# Fitting an antibody to an ArsR family regulator

The surface covered by this antibody Fv ran across two helices of an ArsR family transcriptional regulator, the loop following the first helix, and neighbouring strands. It mixed nonpolar patches with charged and polar side chains.

Target: MDRQTAEQLAKLLKAVADPARLQLLALINSSPGKSACACDLTQPLGLSQPTVSHHLKVLKEAGIVDREQRGTWAWFSINQSRLQQIAQALA

Starting antibody: VH: QVQLQESGPGLVKPSQTLSLTCSFSGFSSTYSLPTFGWIRQPSGKGLEWLAHIFYDDDKDYNPSLKSRLTISKDTSKNQVSLKITSVTAADTAVYFCARAWGHNGVLNSWGQGTLVTVSS VL: DIQMTQSTSSLSASVGDRVTITCRASQSIDNALNWYQQKPGKAVKLLIYWAKYLQSGVPSRFSGSGSGTDYTLTISSLQQEDFATYFCQQAYDESWTFGQGTKLEIK

Predicted starting complex, target first:
């Protein structure tokens, strides 16, 4: 693995290395269409909306989730190719 | 699997209050965010959304009917209820309850419907 | 309120045909569009959600497409059991509004 690839992978791993972000990914992955409204991610985790928004931003900036505005609410979906990239690199 | 069953009075006189109940079962996940909706269909016509109640008890109503509608939920009885006040013949329809996950508005499970006729 | 229009109320087709049913929203709904099937004496069934995703257990001959205001449901090879009424529904805002329905009949 060259250095540039290792740096990109490390950025992805740092983005998922947090209990709240792992819980968010699990919840989004279990949602219909592997997509969830940010508004539906607070109560199951016992987190405030600003806290959920912060964690979703971290995941989005790493390319692990994609954000789509649907009316009033932002919706987040998992980028499956990014998760597969992590899994392949660690196997 | 989620199962939904509507029950209602069958026949209601004009100006009275129509009361409907939806019994639900099949929820077992801590990540379950059940939202329940009521939809009606007059004979030979389309589907009309009436109201829904989210898992956190927030509610939305069809604006054209809002003053006459009340939705409520009793999780201890596994029931969702809808009341429609001051009914007229225009309220004659088959009434469905349906379920969505959270705010997604995707009605992935439906009851069989119950017919309510408003007649003098 | 967002109005959902299915301009064709009734459609005739034969088994094996490719069928397309259209739905138009009065404003952009950002793919918050679902498709349902209703047969007499049966519960209403979700087919497609968020414009293009196939619900579990629905045959792959059903597909959805579109964006913005214009959406379509396609049945690639019509089967005997597909004769039903089809409804679109928007979930963009708090009013989960349905189209008028399109009845699909056998020729």
């Amino acid at each position: 693995m060259d250095r540039q690839t290792a740096e990109q992978l490390a950025k992805l791993l740092k983005a998922v290395a947090d209990p709240a972000r792992l819980q968010l990914l699990a919840l989004i992955n279990s949602s219909p269409g592997k997509s969830a409204c940010a508004c539906d991610l607070t109560q199951p985790l016992g987190l405030s909306q600003p806290t959920v928004s912060h964690h979703l931003k971290v995941l989005k900036e790493a390319g692990i989730v994609d954000r789509e505005q649907r009316g009033t609410w932002a919706w987040f979906s998992i980028n499956q190719s990014r998760l597969q990239q992590i899994a392949q690199a660690l196997a | 699997q989620v199962q939904l069953q509507e029950s209602g009075p069958g026949l209601v006189k004009p100006s009275q209050t129509l009361s409907l109940t939806c019994s639900f079962s099949g929820f077992s996940s801590t990540y379950s965010l059940p939202t329940f909706g009521w939809i009606r269909q007059p004979s030979g016509k389309g589907l009309e959304w009436l109201a829904h109640i989210f898992y956190d008890d927030d509610k939305d109503y069809n604006p054209s009917l809002k003053s006459r509608l009340t939705i409520s939920k009793d999780t201890s009885k596994n029931q969702v209820s809808l009341k429609i006040t001051s009914v007229t013949a225009a309220d004659t329809a088959v009434y469905f309850c349906a379920r969505a996950w959270g705010h997604n508005g995707v009605l992935n499970s439906w009851g069989q419907g119950t017919l309510v006729t408003v007649s003098s | 309120d967002i109005q959902m229009t299915q301009s064709t109320s009734s459609l005739s087709a034969s088994v094996g045909d490719r069928v397309t049913i259209t739905c138009r929203a009065s404003q952009s709904i950002d793919n918050a569009l679902n498709w349902y099937q209703q047969k007499p004496g049966k519960a209403v069934k979700l087919l497609i959600y968020w414009a293009k995703y196939l619900q579990s257990g629905v045959p792959s001959r059903f597909s959805g497409s579109g964006s913005g205001t214009d959406y379509t449901l396609t049945i690639s090879s019509l089967q005997q059991e597909d004769f039903a009424t089809y409804f679109c529904q928007q979930a963009y805002d708090e009013s989960w509004t349905f189209g008028q329905g399109t009845k699909l009949e056998i020729k």

All structures and binding effects here were model predictions, and experiments might show otherwise. Antibody residues carry H: or L: for the heavy or light chain, and target residues have no prefix. Numbering is sequential along each chain.

At the start, heavy-chain loops lay over Leu27, Pro32, Asp40 and Pro44, while the light chain reached from Pro32 across to Arg70 and Trp75. Each mutant was built on the running best and compared with it.

## H:N104D and L:N31P

H:Asn104 rested against Trp75, and L:Asn31 grazed Glu68. Per the model, H:N104D with L:N31P probably left recognition of the target intact, and the starting design stayed. The aspartate still met Trp75, and the proline leaned on Arg70. Aspartate's similarity in size to asparagine may have made it an easy fit.

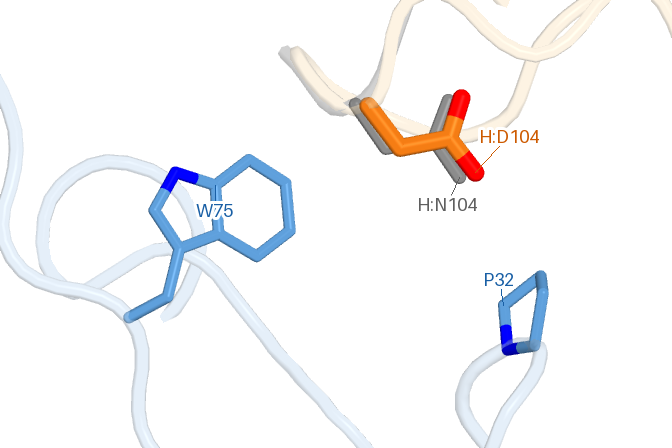
H:N104D is shown with the old side chain in gray, the new one in orange, and target residues Pro32 and Trp75 in blue. Each close-up shows one of several predicted models, with close polar atoms joined by dashes; the text counts only contacts that most of the models share.

## H:H103V and H:N104S

H:His103 lay against Cys39 and Asp40, hydrogen-bonding to the latter through both backbone and side chain, while H:Asn104 touched Trp75. The H:H103V and H:N104S mutations severely compromised predicted affinity and were dropped. No reliable pose emerged. Valine cannot form a side-chain hydrogen bond, a plausible cause, although the mutations were not tested separately.

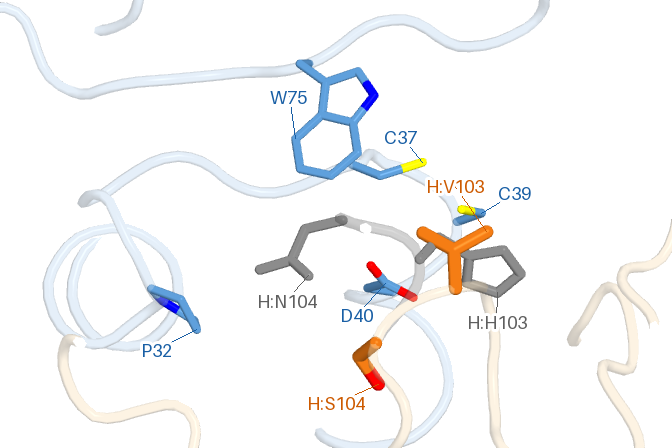
H:H103V and H:N104S are shown with Pro32, Cys39, Asp40 and Trp75.

## H:L33E and L:Y92D

H:Leu33 sat against Asp40 and Pro44, and L:Tyr92 against Arg70 and Gly71. The mutant combining H:L33E and L:Y92D was flagged as probably far looser than the running best in the model, and was discarded. Its placement was uncertain. Glutamate may have been repelled by Asp40, and losing the tyrosine ring may also have hurt.

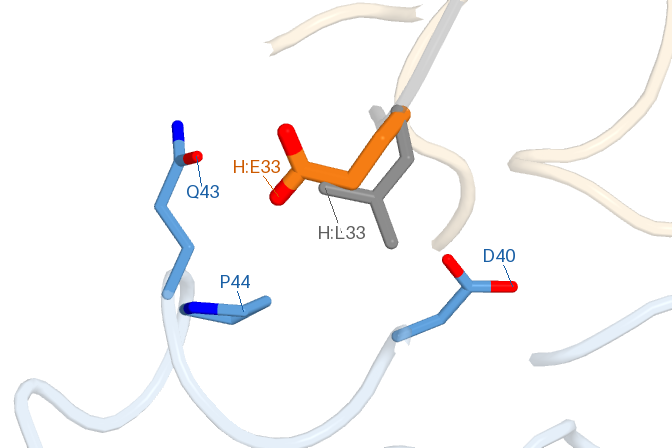
H:L33E is laid onto the earlier pose beside Asp40, Gln43 and Pro44.

## H:L33Y and H:N104Y

Tyrosines replaced H:Leu33, which touched Asp40 and Pro44, and H:Asn104, which touched Trp75. Carrying both, the antibody was predicted to bind worse than the running best, so neither was kept. The model could not settle on a pose. One or both rings may have been too bulky for the available space.

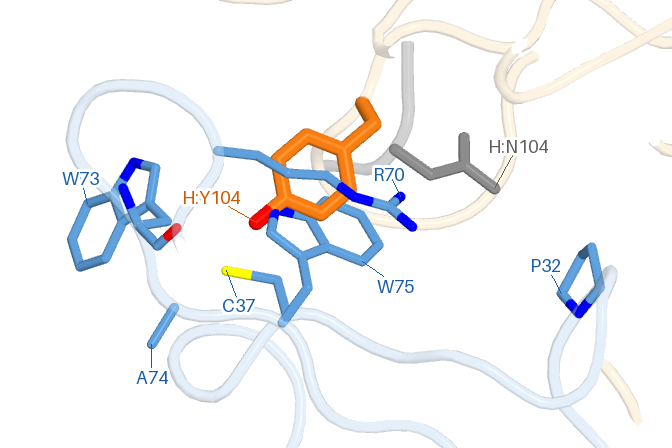
H:N104Y is laid onto the earlier pose near Pro32, Cys37, Arg70 and Trp75.

## H:Y31Q and H:G102H

H:Tyr31 leaned on Leu27, while H:Gly102 just brushed Asp40. Per the model, H:Y31Q with H:G102H probably impaired recognition severely, and the pair was dropped. No dependable contacts could be read. Replacing glycine with histidine might have crowded the loop near Asp40, though the tyrosine's share of the loss was unknown.

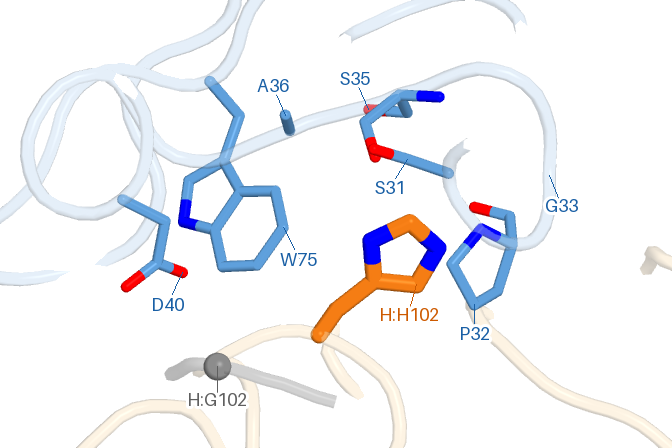
H:G102H is laid onto the earlier pose among Pro32, Ser35, Ala36, Asp40 and Trp75.

## H:V106I

H:Val106 had no lasting contact with the target. The H:V106I mutation boosted predicted affinity, and this mutant became the running best. Isoleucine now reached Pro32. Its extra carbon probably closed a small gap to the nonpolar proline ring while preserving valine's branched shape.

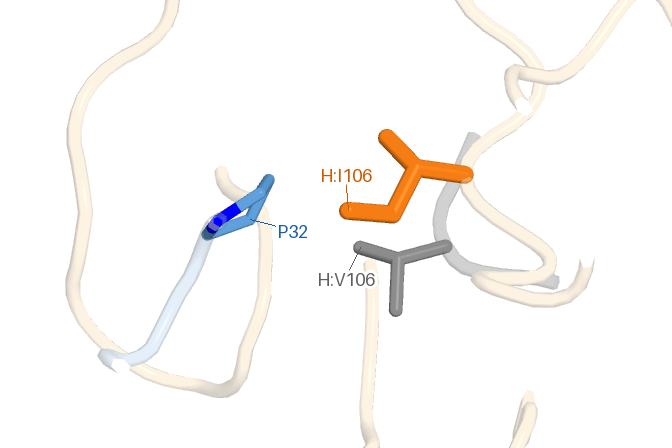
H:V106I is shown beside Pro32.

## H:D58E and L:Y53S

H:Asp58 skimmed Trp73, and L:Tyr53 rested on Gly33. With H:D58E and L:Y53S, modelled binding was probably indistinguishable from that of the running best, which stayed in place.

Neither new residue held a contact, and the pose shifted. H:Tyr31 gained Ala26 and Leu45, and H:Leu33 gained Leu27. Meanwhile H:Tyr55 lost a hydrogen bond to the Cys39 backbone, and H:His103 left Cys37 and Trp73. These changes may have cancelled out.

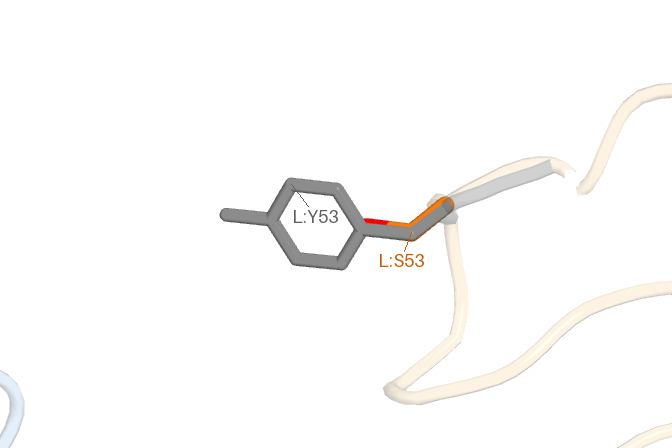
L:Y53S is shown with the old binder laid onto the new pose and no target residue close enough to draw.

## H:Y55Q and L:Y92E

H:Tyr55 hydrogen-bonded to Asp40 and the Cys39 backbone, while L:Tyr92 lay along Arg70. Carrying H:Y55Q and L:Y92E, the antibody was expected to bind far worse than the running best, and was set aside without a trustworthy pose. An acid at light-chain position 92 had again accompanied a large loss. Arg70 may have been better served by a ring than by an opposite charge, but both mutants carried another change.

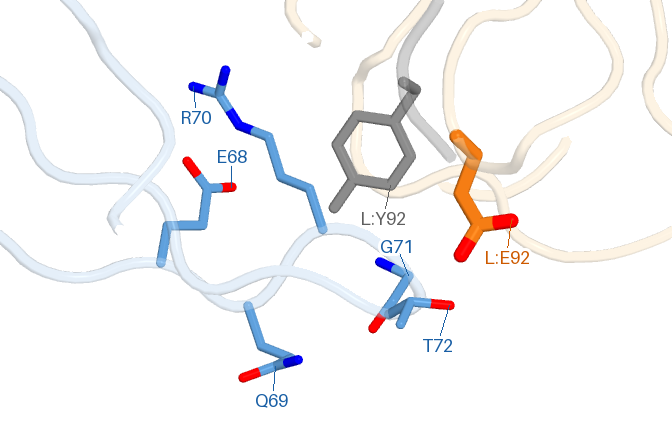
L:Y92E is shown with Glu68, Arg70, Gly71 and Thr72.

## L:D93H

L:Asp93 made only glancing contact with Gly71. Per the model, L:D93H probably left recognition unchanged, and it was not carried forward. Histidine merely brushed Arg70 and Gly71, suggesting that the position was too peripheral for this swap to matter.

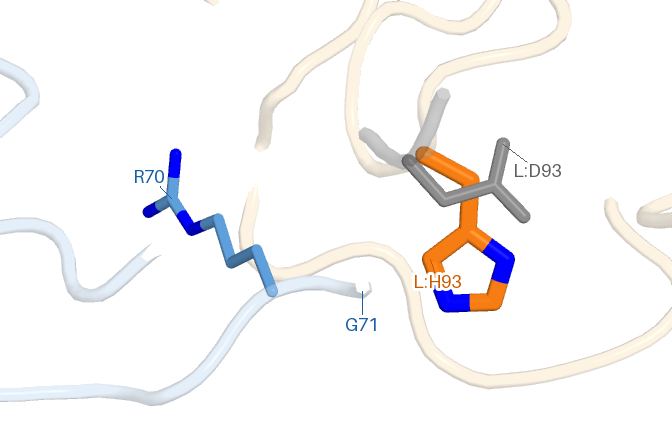
L:D93H is shown beside Arg70 and Gly71.

## H:H103F and L:E94T

In the running best, H:His103 nestled among Cys37, Cys39, Trp73 and Trp75 while hydrogen-bonding to Asp40. L:Glu94 hydrogen-bonded to Thr72. The H:H103F and L:E94T mutations sharply compromised computed affinity and were dropped. The complex could not be placed reliably. Phenylalanine offered a ring without histidine's nitrogens, so it may have left Asp40 unsatisfied. Losing the bond to Thr72 could also have contributed.

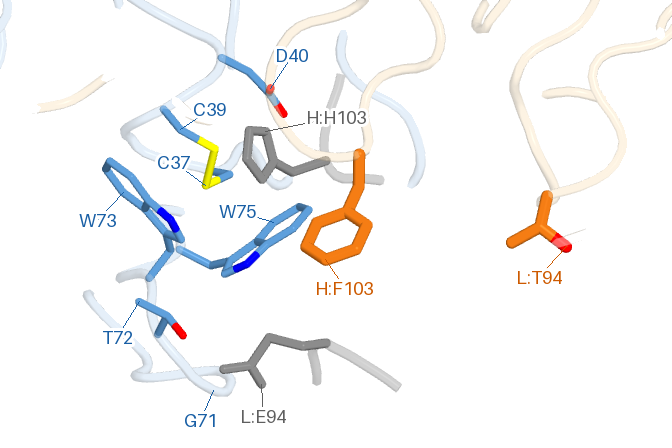
H:H103F and L:E94T are shown with Cys39, Asp40, Thr72, Trp73 and Trp75.

## H:D56N and H:N108Q

Neither H:Asp56 nor H:Asn108 touched the target consistently. The model flagged H:D56N with H:N108Q as probably tighter than the running best, and both were carried forward.

H:Asn56 grazed Gln43, and H:Gln108 grazed Pro32. The pose shifted, bringing H:Tyr31 onto Ala26 and Leu45 and moving H:Leu33 from Asp40 to Leu27. H:Tyr55 lost its bond to Cys39, and H:His103 left Cys37. A similar shift had earlier brought no benefit, so the contacts did not fully explain the gain. Removing a negative charge from the loop facing Asp40 may have helped.

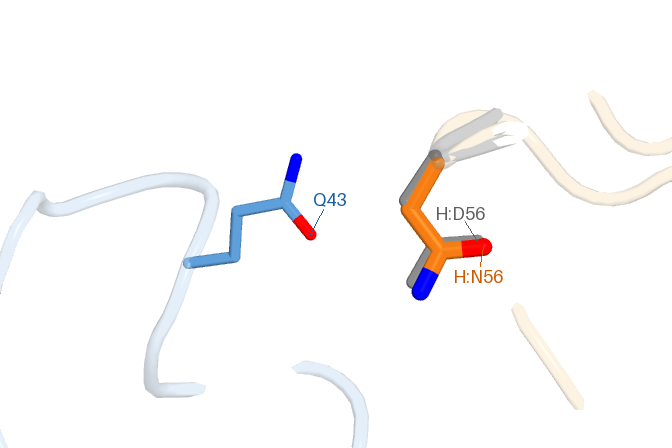
H:D56N is shown near Gln43, with the old binder laid onto the new pose.

## L:S95T and L:W96V

L:Ser95 and L:Trp96 both lacked stable target contacts. The L:S95T and L:W96V mutations spared predicted affinity without improving it, and were not kept. Neither replacement engaged the target, which probably explained the tolerance. Elsewhere, the H:Tyr31 backbone gained a hydrogen bond to Ser30, to no evident benefit.

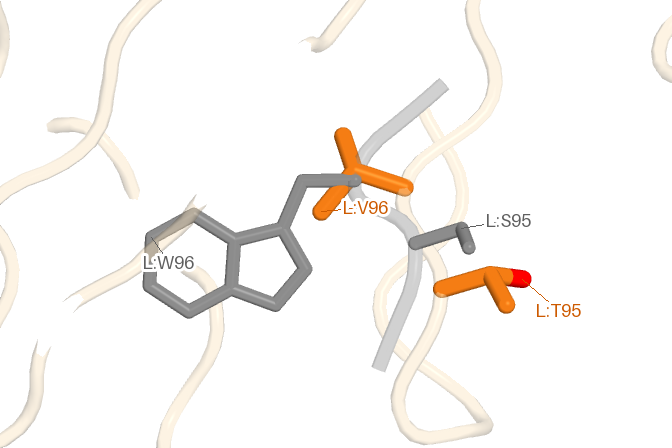
L:S95T and L:W96V are shown with no target residue close enough to draw.

## H:Y31N and H:Y55N

H:Tyr31 covered Ala26, Leu27 and Leu45, while H:Tyr55 pressed against Asp40 and Pro44 and hydrogen-bonded to Asp40. Carrying asparagine at both positions, the antibody was predicted to bind like the running best, which was retained.

In a shifted pose, H:Asn31 lost touch with the target, but H:Asn55 and the H:Ser32 backbone hydrogen-bonded to Gln43. H:Leu33 traded Leu27 for Asp40 and Gln43, and H:Trp101 left Leu27 and Ser30. The new polar contacts may have offset the lost packing.

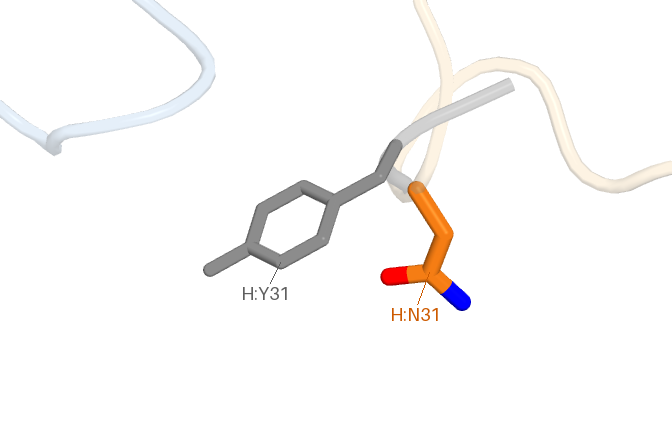
H:Y31N is shown with the old binder laid onto the new pose and no target residue within drawing range.

## H:N104S and L:Y53N

H:Asn104 still rested on Trp75, whereas L:Tyr53 no longer held a contact. Per the model, H:N104S with L:Y53N probably enhanced recognition, and the mutant became the running best. Serine lightly touched Pro32 and Trp75, L:Asn53 stayed clear, and H:Ile106 recovered a contact with Pro32 that had lapsed. The smaller serine may have let the loop settle, although neither mutation could be credited alone. The result also pointed to H:H103V as the likelier problem in the earlier serine mutant.

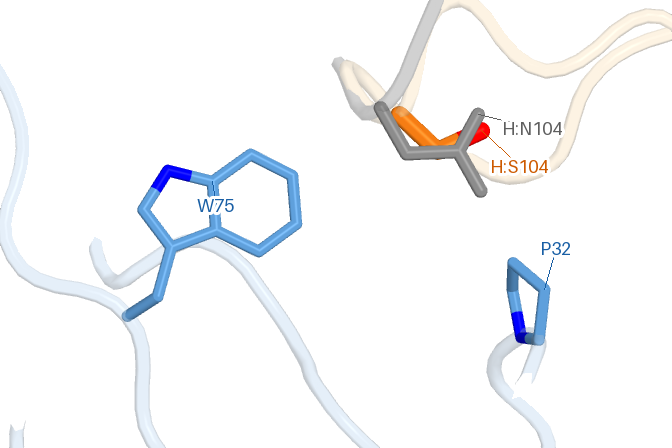
H:N104S is shown with Pro32 and Trp75.

## H:H103R and H:Q108E

H:His103 remained against Cys39 and hydrogen-bonded to Asp40, and H:Gln108 now lay on Pro32. The prediction flagged H:H103R with H:Q108E as probably far looser than the running best, and both were discarded.

Arginine kept the packing and the backbone bond to Asp40 but lost the side-chain bond, and glutamate left Pro32. Contacts with Leu27, Pro44 and Leu45 thinned as others formed at Asp40 and Gln43. Positive charge apparently could not replace histidine's geometry, though the glutamate may have shared the blame.

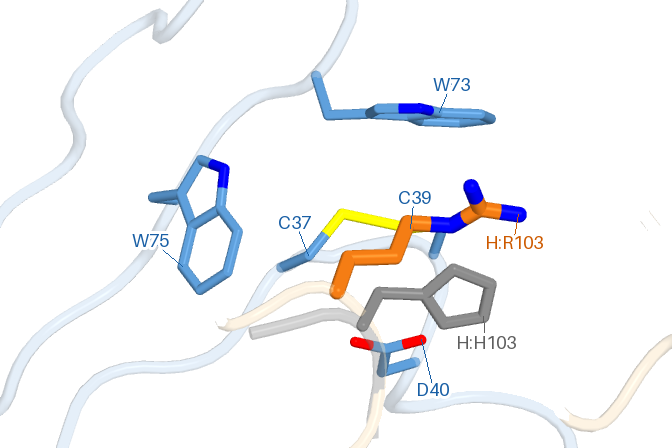
H:H103R is shown with Cys37, Cys39, Asp40, Trp73 and Trp75.

## The final design

The best design overall carried H:D56N, H:N104S, H:V106I, H:N108Q and L:Y53N. It was predicted to bind far better than the start, with moderate confidence in the modelled interface.

Final antibody: VH: QVQLQESGPGLVKPSQTLSLTCSFSGFSSTYSLPTFGWIRQPSGKGLEWLAHIFYNDDKDYNPSLKSRLTISKDTSKNQVSLKITSVTAADTAVYFCARAWGHSGILQSWGQGTLVTVSS VL: DIQMTQSTSSLSASVGDRVTITCRASQSIDNALNWYQQKPGKAVKLLIYWAKNLQSGVPSRFSGSGSGTDYTLTISSLQQEDFATYFCQQAYDESWTFGQGTKLEIK

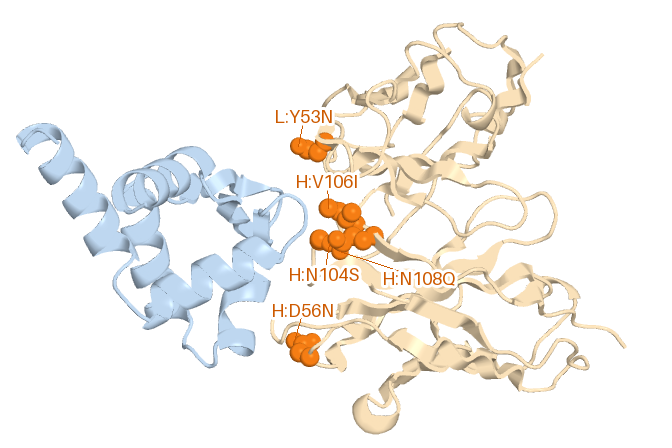
The final complex is shown with the target pale blue, the binder pale orange, and side chains that differ from the start as orange spheres.

## What this target wanted

The predictions favored a histidine at heavy-chain position 103, bonded to Asp40 through backbone and side chain. Every mutant that replaced it fared far worse, though each had a second change. H:Trp101 and L:Trp50 supplied broad aromatic contacts around Pro32 and were never varied.

The clearest single preference was for the nonpolar reach of H:Ile106 toward Pro32. Paired mutations also favored neutral polar residues: a small H:Ser104 near Trp75, H:Gln108 against Pro32, and H:Asn56, which ended up hydrogen-bonded to Gln43. H:Tyr31, H:Leu33 and H:Tyr55 covered the helices, although the tyrosines could be exchanged together for asparagines. L:Tyr92 lay against Gly71, while L:Asp30 and L:Tyr49 bonded to the backbones of Gly71 and Gly33, respectively.

On the evidence of double mutants, the predictions favored avoiding acids in place of H:Leu33, H:Gln108 or L:Tyr92, and bulky rings at heavy-chain positions 33, 102 and 104.